Biochemist: The target is trans-L-3-hydroxyproline dehydratase, with this sequence: MGASQEATQRQAAAPKHAPVRCCSASEETLSCGSHHRPDVIVDVLGFGKIKVDIGYGGAFYAYVSANKFGLDVCSSKTRDLVDAASAVTEAVKAQVKLHHPDSEDLAFLYGTILTDGNDAFSEEPTANICVFADAQVDRSPTGSGVTGRIALQYHKGLIQLNQTRTFKSGTTDSLFTGKAVKETICGDFKAVTVEVSGQAYYTGTAHFVFENEDMLKNGFFLK

The starting nanobody, numbered sequentially along its chain, is: EVQLVESGGGVVQPGGSLRLSCAASGFTVSNSVMYWYRQAAGIERELIASIYRGGSTYYVDSVKGRFTISRDNSENTMYLQMNSLRAEDTGLYYCTARVFPGDSYYSADATDYWGQGTLVTVSS

Computed backbone of the complex, before any changes:
């Protein structure tokens, strides 16, 4: 399960209590997402002024297309993707003040999500790679990252309520879906409740935890 | 002890070619992200090309297809091959390197170094 391989939720306490399952092998998670700061300009060392979006879905992430850095989330080398994402993370941390309505300890950037730039709705999956601030790469599309990105897309009018979108990890091809199910308020911010569903993937040739379906847990519903 | 020394600049006619070199010392070019910047008179420096540690390259639109960034690890040198030069390519070209300690991925640990620049003049 891509969600089960995500680092155990370093999730900040959510300001609103939507039903949320931990990122272990759950099939669906409902979370509060906010577009917090769309269209922020930061000076990224080596690239100049870059427009990023800051979104929240249990953690703050910067979102920016990898093509701004001459990279492709699906085919570029991981070292290069990490170098570009880390430069964005450092730029945002130095230049953008974040605010969390519940605690200042939660007002920090968790990482940068490089995207394929396909923010408008499409039936085709949109790809991304999440690079946490400690330069670790998530093997999944990152559930809190999908939540924040859906909130950004909804805020920008690029998707509608109850419109399901598929998200793909650029490194593992694992898939999540996300949809905004209703408008809500998160602290002082307009927000959406986002439903995130994941699929289980095995790395390598071993079967783990889900032997009752031979290969993969039918509860993950890999279809 | 880190030094970047550009060379290869000069005067060339429109449509001509030049190859710039950036000889590095005090670090290994393969463990740095390296850049070429250009500064025209009265204008701020602009990034024109980059080469990542893993070899990926980036070009701004105005030079894409005409310029090629590369490096030679055995000579510890970065290059910029400039073809089909235009008058607007005139400027001072700087080599820059972001150097990571111990193969670190963290940008906060990296130090940026600049060369002194080499002048390129494209005129009839």
């Amino acid at each position: 399960m891509g969600a089960s391989q995500e680092a155990t939720q370093r999730q900040a306490a959510a300001p609103k209590h939507a039903p949320v399952r931990c990122c272990s092998a759950s099939e669906e998670t409902l979370s509060c997402g906010s577009h917090h700061r769309p269209d922020v300009i930061v000076d990224v060392l080596g690239f100049g002024k870059i427009k990023v979006d800051i979104g929240y879905g249990g953690a703050f992430y910067a979102y920016v297309s990898a093509n701004k850095f001459g990279l492709d989330v699906c085919s570029s080398k991981t070292r290069d993707l990490v170098d570009a994402a880390s430069a964005v993370t450092e730029a945002v941390k130095a230049q953008v003040k974040l605010h969390h309505p519940d605690s200042e300890d939660l007002a920090f950037l968790y990482g940068t999500i490089l995207t394929d730039g396909n923010d408008a709705f499409s039936e085709e999956p949109t790809a991304n790679i999440c690079v946490f601030a400690d330069a670790q790469v998530d093997r999944s599309p990152t559930g809190s990252g999908v939540t924040g990105r859906i909130a950004l897309q909804y805020h920008k009018g690029l998707i509608q309520l109850n419109q399901t979108r598929t998200f793909k990890s650029g490194t593992t091809d694992s898939l999540f879906t996300g949809k905004a199910v209703k408008e809500t308020i998160c602290g002082d911010f307009k927000a959406v409740t986002v439903e995130v569903s994941g699929q289980a993937y095995y790395t390598g040739t071993a079967h783990f935890v889900f032997e009752n379906e031979d290969m993969l847990k039918n509860g993950f519903f890999l279809k | 002890e880190v030094q970047l020394v550009e060379s290869g600049g000069g005067v060339v006619q429109p449509g001509g070619s030049l190859r710039l070199s950036c000889a590095a010392s005090g670090f290994t070019v393969s463990n740095s992200v390296m850049y070429w910047y250009r500064q025209a008179a009265g204008i701020e420096r602009e990034l024109i090309a980059s080469i990542y540690r893993g070899g990926s390259t980036y070009y701004v639109d105005s030079v894409k297809g005409r310029f090629t960034i590369s490096r030679d690890n055995s000579e510890n040198t970065m290059y910029l091959q400039m073809n089909s030069l235009r008058a607007e390519d005139t400027g001072l070209y700087y080599c820059t390197a972001r150097v990571f300690p111990g193969d670190s991925y963290y940008s906060a640990d990296a130090t940026d170094y600049w060369g002194q620049g080499t002048l390129v003049t494209v005129s009839s």

Structural biologist: All the structures and outcomes here are computed predictions, unverified by measurement.

Biochemist: What affinity change is expected for the D112Q variant?

Structural biologist: A predicted increase, so it becomes the template for further mutations. In CDR3, Gln112 rests against target Leu45, as Asp112 does, and a neutral amide may suit that hydrophobic neighbour better than a charge. Binder Arg98 also gains contact with target Ala87 and a hydrogen bond to the backbone of target Asp83.

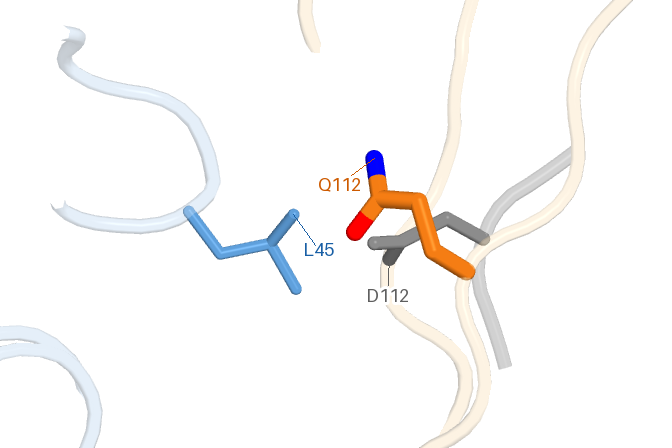
D112Q beside target Leu45, with the old side chain gray, the new one orange and the target blue. Throughout, dashed lines are the polar contacts of just the one model drawn; the text follows the consensus of the predictions, so the two can differ.

Biochemist: Could S107H strengthen predicted binding?

Structural biologist: No, it is predicted to weaken it, so Ser107 stays. This CDR3 serine lies against target Ser86. Histidine keeps that contact and hydrogen-bonds to target Asp83, but binder Arg98 loses its hold on target Asp83 and Ala87. The ring may compete with the arginine for the same stretch of helix.

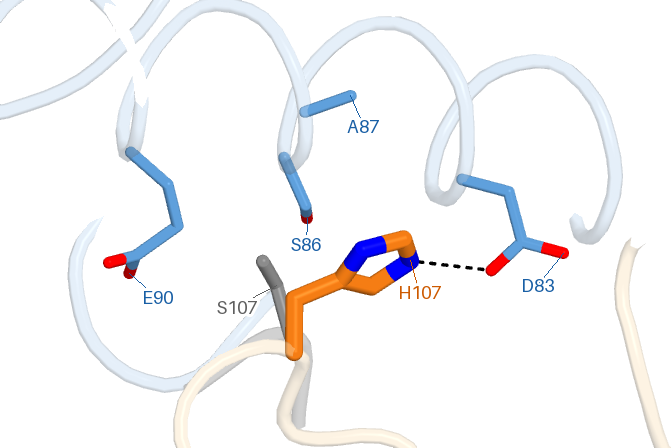
S107H with target Asp83, Ser86, Ala87 and Glu90.

Biochemist: Before I order S56K with S107T, is the pair expected to hurt binding?

Structural biologist: Yes, predicted binding suffers badly, and the template stands. Ser56 in CDR2 hydrogen-bonds to target Asp80 through both backbone and side chain, while binder Ser107 meets target Ser86. The variant cannot be placed reliably on the target. Lysine may be too long to replace serine at Asp80, despite its complementary charge, but the branched threonine could also contribute.

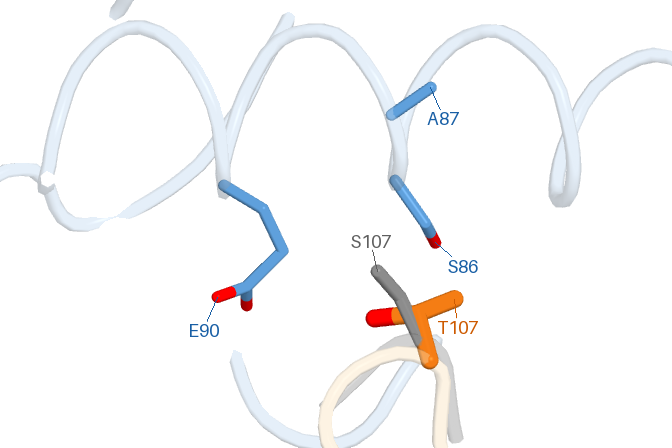
S107T overlaid on the template's pose, with target Ser86, Ala87 and Glu90.

Biochemist: How should affinity change with R53K and G54M?

Structural biologist: A large decrease is predicted, so neither is kept. In the template's CDR2, Arg53 forms a salt bridge with target Asp83 and lies against target Arg79 despite their like charges. The binder's Gly54 backbone hydrogen-bonds to target Lys77 and Asp80. No dependable pose emerges for the variant. Lysine may reproduce the salt bridge poorly, or methionine may crowd the backbone's close approach.

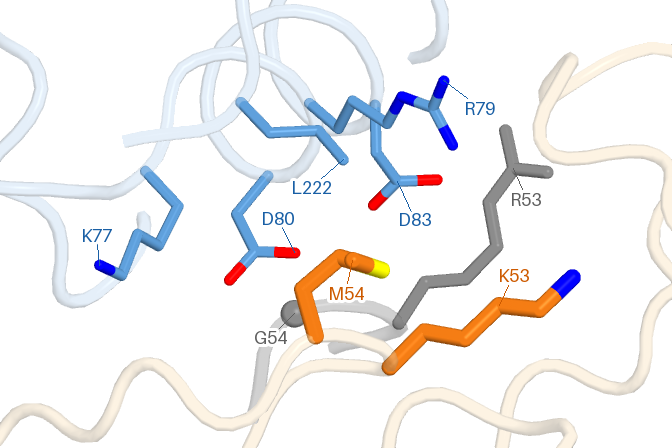
R53K and G54M with target Lys77, Arg79, Asp80, Asp83 and Leu222.

Biochemist: Could Y58T boost modelled binding?

Structural biologist: Yes, it is expected to, and it joins the template. Tyr58 in CDR2 touches target Phe47, Phe69 and Gly70, whereas threonine reaches only Gly70. Elsewhere, binder Gln112 gains a hydrogen bond to the backbone of target Gly46. Removing the bulky ring perhaps lets the nanobody settle more favorably against the target.

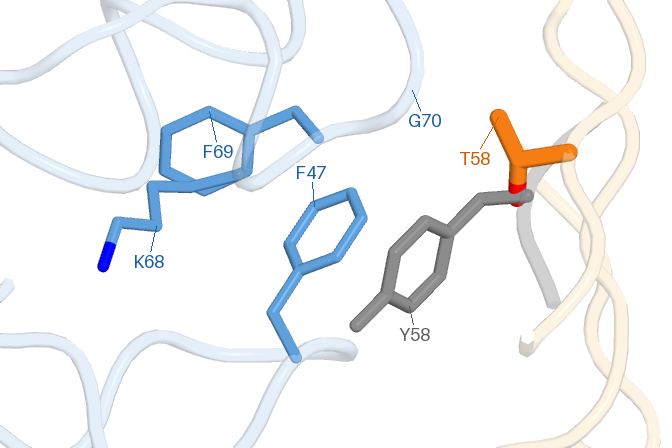
Y58T with target Phe47, Lys68, Phe69 and Gly70.

Biochemist: Before Q112V goes on the order sheet, is it predicted to weaken binding?

Structural biologist: Yes, modelled binding suffers, so Gln112 remains. Valine preserves the CDR3 contact with target Leu45, but its side chain cannot hydrogen-bond to target Gly46. That suggests hydrophobic contact is only part of what this position needs.

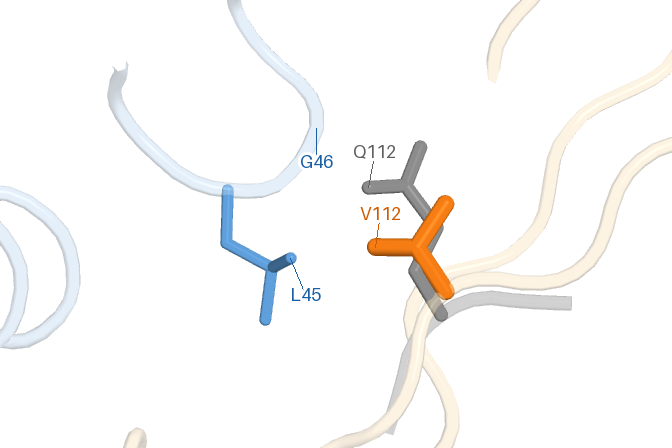
Q112V with target Leu45 and Gly46.

Biochemist: What is the expected effect of R53K with G54P?

Structural biologist: A steep fall in predicted affinity, leaving the template unchanged. At stake again are binder Arg53's salt bridge to target Asp83 and binder Gly54's bonds to target Lys77 and Asp80. The variant's placement is uncertain. Proline lacks a backbone amide hydrogen and restricts the loop's shape, either of which could disrupt those bonds. However, both this variant and the G54M one carry R53K, so losing glycine cannot take sole blame.

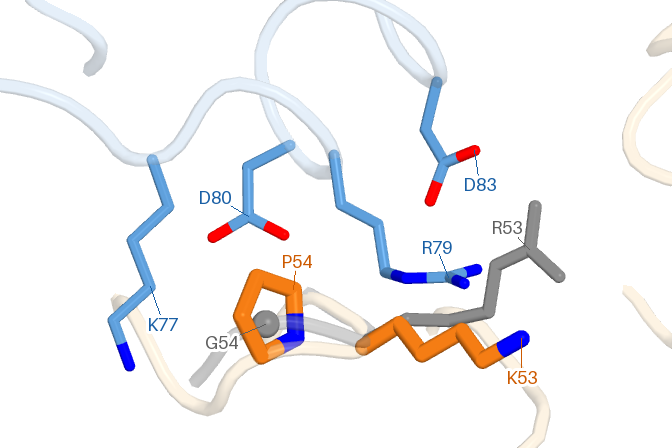
R53K and G54P overlaid on the template's pose, with target Lys77, Arg79, Asp80 and Asp83.

Biochemist: Might Y52W and Y106D together tighten computed binding?

Structural biologist: No, they are predicted to weaken it greatly, and both tyrosines stay. Tyr52 in CDR2 nestles against target Phe47, Leu71 and Asp80 and hydrogen-bonds to the backbone of target Phe69. Tyr106 in CDR3 meets target Asp134 and Ala135, bonding to the former's backbone. With no trustworthy pose for the variant, I can only infer that tryptophan fits poorly, or that the new aspartate repels target Asp134.

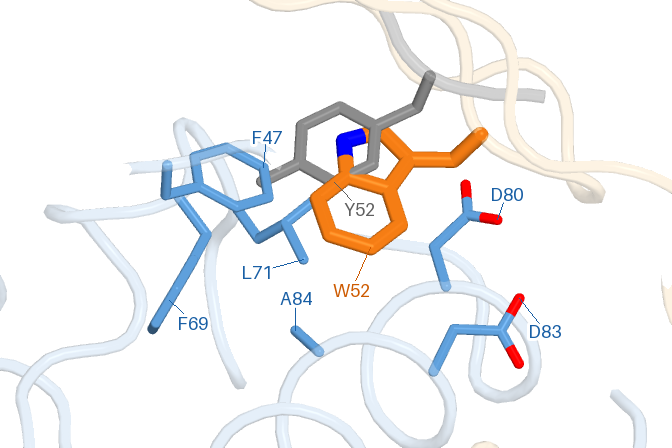
Y52W with target Phe47, Phe69, Leu71, Asp80, Asp83 and Ala84.

Biochemist: If I order G54K with Q112Y, should I expect to give up affinity?

Structural biologist: Yes, a great deal by prediction, so neither carries forward. The variant has no reliable docking arrangement. Lysine could disturb the CDR2 backbone bonds to target Lys77 and Asp80, and it brings a positive charge toward that target lysine. Tyrosine, meanwhile, replaces the CDR3 glutamine that touches target Leu45 and bonds to Gly46. Either mutation could be responsible.

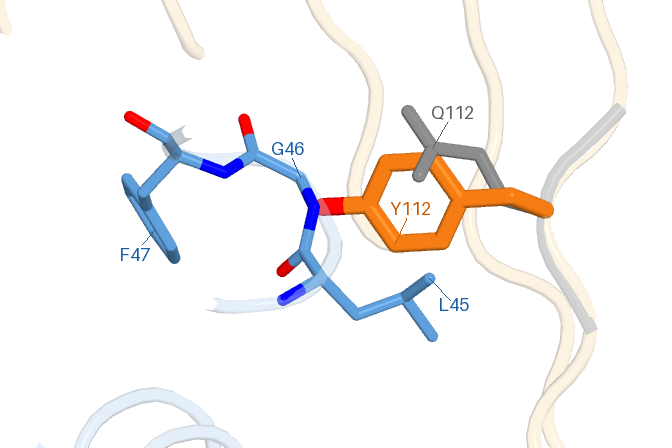
Q112Y overlaid on the template's pose, with target Leu45, Gly46 and Phe47.

Biochemist: What should I expect from Y52N with Y105R?

Structural biologist: A large drop in computed affinity, so the template holds. Binder Tyr52 sits against target Phe47, Leu71 and Asp80, and Tyr105 in CDR3 against target Arg79, Val82 and Ala135. The variant's own contacts cannot be assigned with confidence. Asparagine may be too small and polar for the first patch, while arginine may be repelled by target Arg79 in the second.

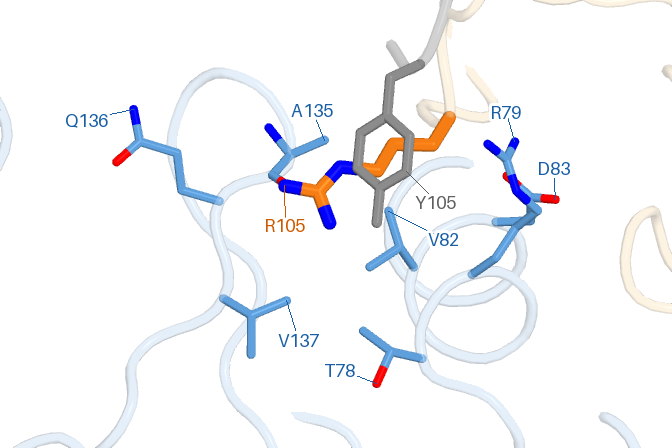
Y105R overlaid on the template's pose, with target Thr78, Arg79, Val82, Asp83, Ala135, Gln136 and Val137.

Biochemist: Could Y106I improve the hold on the target?

Structural biologist: No, it is expected to loosen it, and Tyr106 is retained. The CDR3 tyrosine reaches target Asp134 and Ala135 and bonds to the Asp134 backbone, whereas isoleucine makes no lasting contact. Binder Tyr105 picks up target Leu222 and Lys223, apparently without making up the loss. Tyrosine's reach and hydrogen bonding probably both matter here.

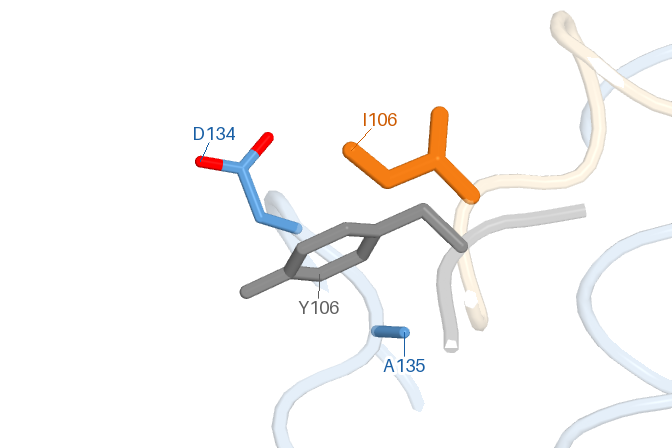
Y106I with target Asp134 and Ala135.

Biochemist: Before I add T58S with T111A to the order, does that hurt predicted binding?

Structural biologist: No, it is predicted to help, and both enter the template. In CDR2, Thr58 rests on target Gly70, while serine only grazes Phe69 and Gly70. In CDR3, Thr111 has no persistent contact, and alanine just brushes target Leu45. These faint contacts don't explain the gain, and neither mutation can be credited alone.

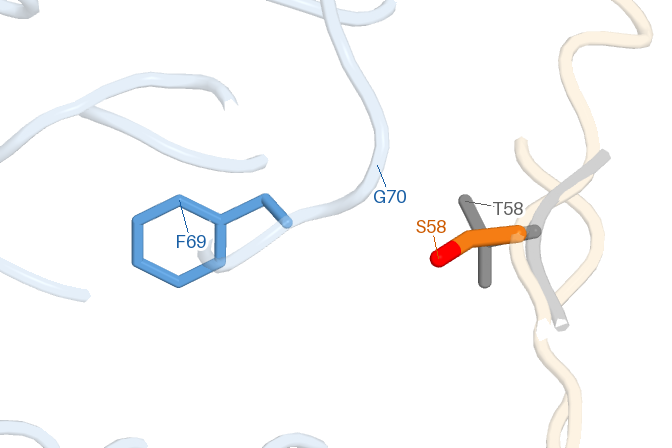
T58S with target Phe69 and Gly70.

Biochemist: Which way should affinity move with A111W and Q112G?

Structural biologist: Sharply down in the predictions, so the pair is dropped. For all its bulk, Trp111 only skims target Leu45, as alanine does. Gly112 gives up the hydrogen bond to target Gly46 and most of the contact with Leu45, although binder Tyr106 gains contact with target Ala135. Losing glutamine is a plausible cause, given Q112V, but tryptophan may also strain CDR3.

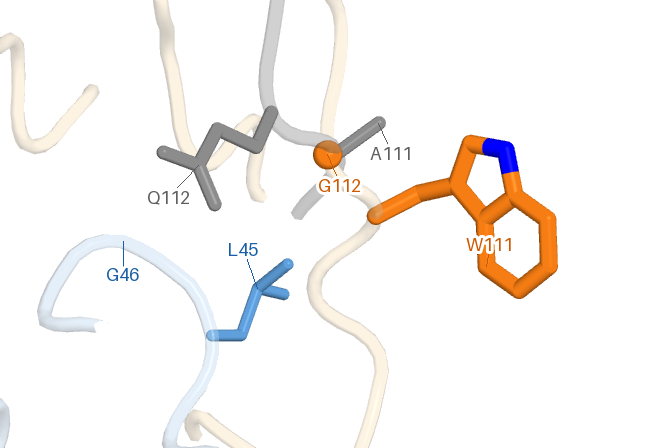
A111W and Q112G with target Leu45 and Gly46.

Biochemist: Could S50A with A108F raise affinity?

Structural biologist: No, predicted affinity falls severely, and the template is unchanged. Ser50 in CDR2 lightly touches target Phe47, and Ala108 in CDR3 scarcely reaches target Glu90. The variant finds no convincing pose. Phenylalanine might crowd the target helix, but such marginal contacts leave the cause open.

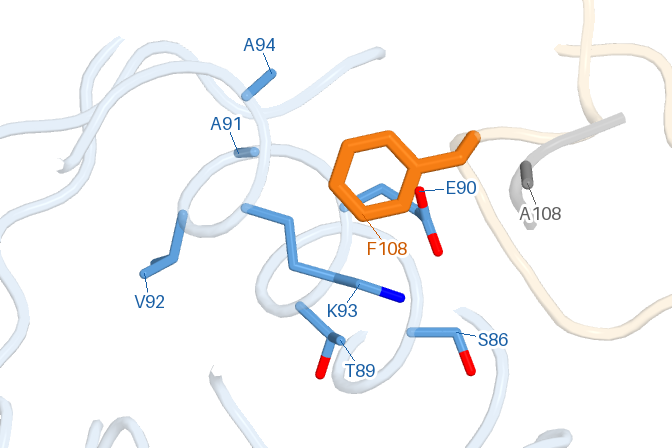
A108F overlaid on the template's pose, with target Ser86, Thr89, Glu90, Ala91, Val92, Lys93 and Ala94.

Biochemist: Which design comes out best overall?

Structural biologist: The one carrying Y58S, T111A and D112Q relative to the start. It is predicted to bind far better, with a confidently modelled interface. Its sequence is: EVQLVESGGGVVQPGGSLRLSCAASGFTVSNSVMYWYRQAAGIERELIASIYRGGSTSYVDSVKGRFTISRDNSENTMYLQMNSLRAEDTGLYYCTARVFPGDSYYSADAAQYWGQGTLVTVSS

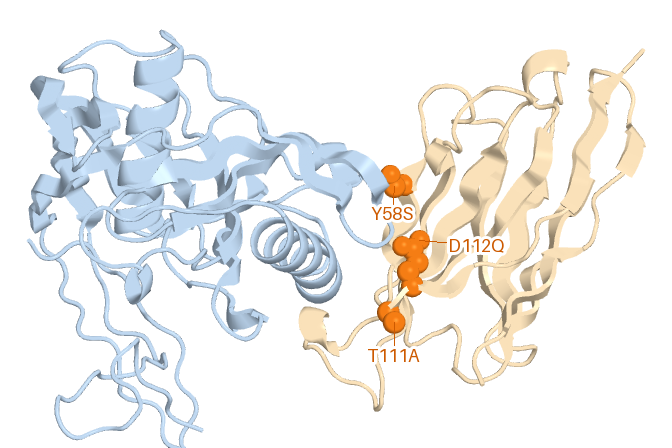
The whole final complex, with the target pale blue, the binder pale orange and side chains that differ from the start as orange spheres.

Biochemist: So what does this target want from a binder?

Structural biologist: The predictions favor a CDR2 fitted closely to the helix bearing target Asp80 and Asp83. On the binder, that means Tyr52 for aromatic packing and a hydrogen bond, Arg53 for the salt bridge, and small Gly54 and Ser56 for close hydrogen bonds. Every variant altering these fares much worse, though each carries a second mutation. Binder position 58 favors a small hydroxyl-bearing side chain over tyrosine.

In CDR3, they favor Gln112, a neutral residue that both touches target Leu45 and bonds to Gly46, and Tyr106, which reaches target Asp134. A small Ser107 appears to leave binder Arg98 room at the helix, and alanine is accommodated at 111. Binder Tyr35, Tyr37 and Leu47 add contacts around target Gly46 and Phe47, though no variant probes them.

The predictions argue against adding bulk at binder position 107 or giving up the hydrogen bonds at 106 and 112. More tentatively, since the evidence comes from pairs, they discourage large residues at 54, 56, 108 and 111, and new charges facing like charges on target Lys77, Arg79 or Asp134.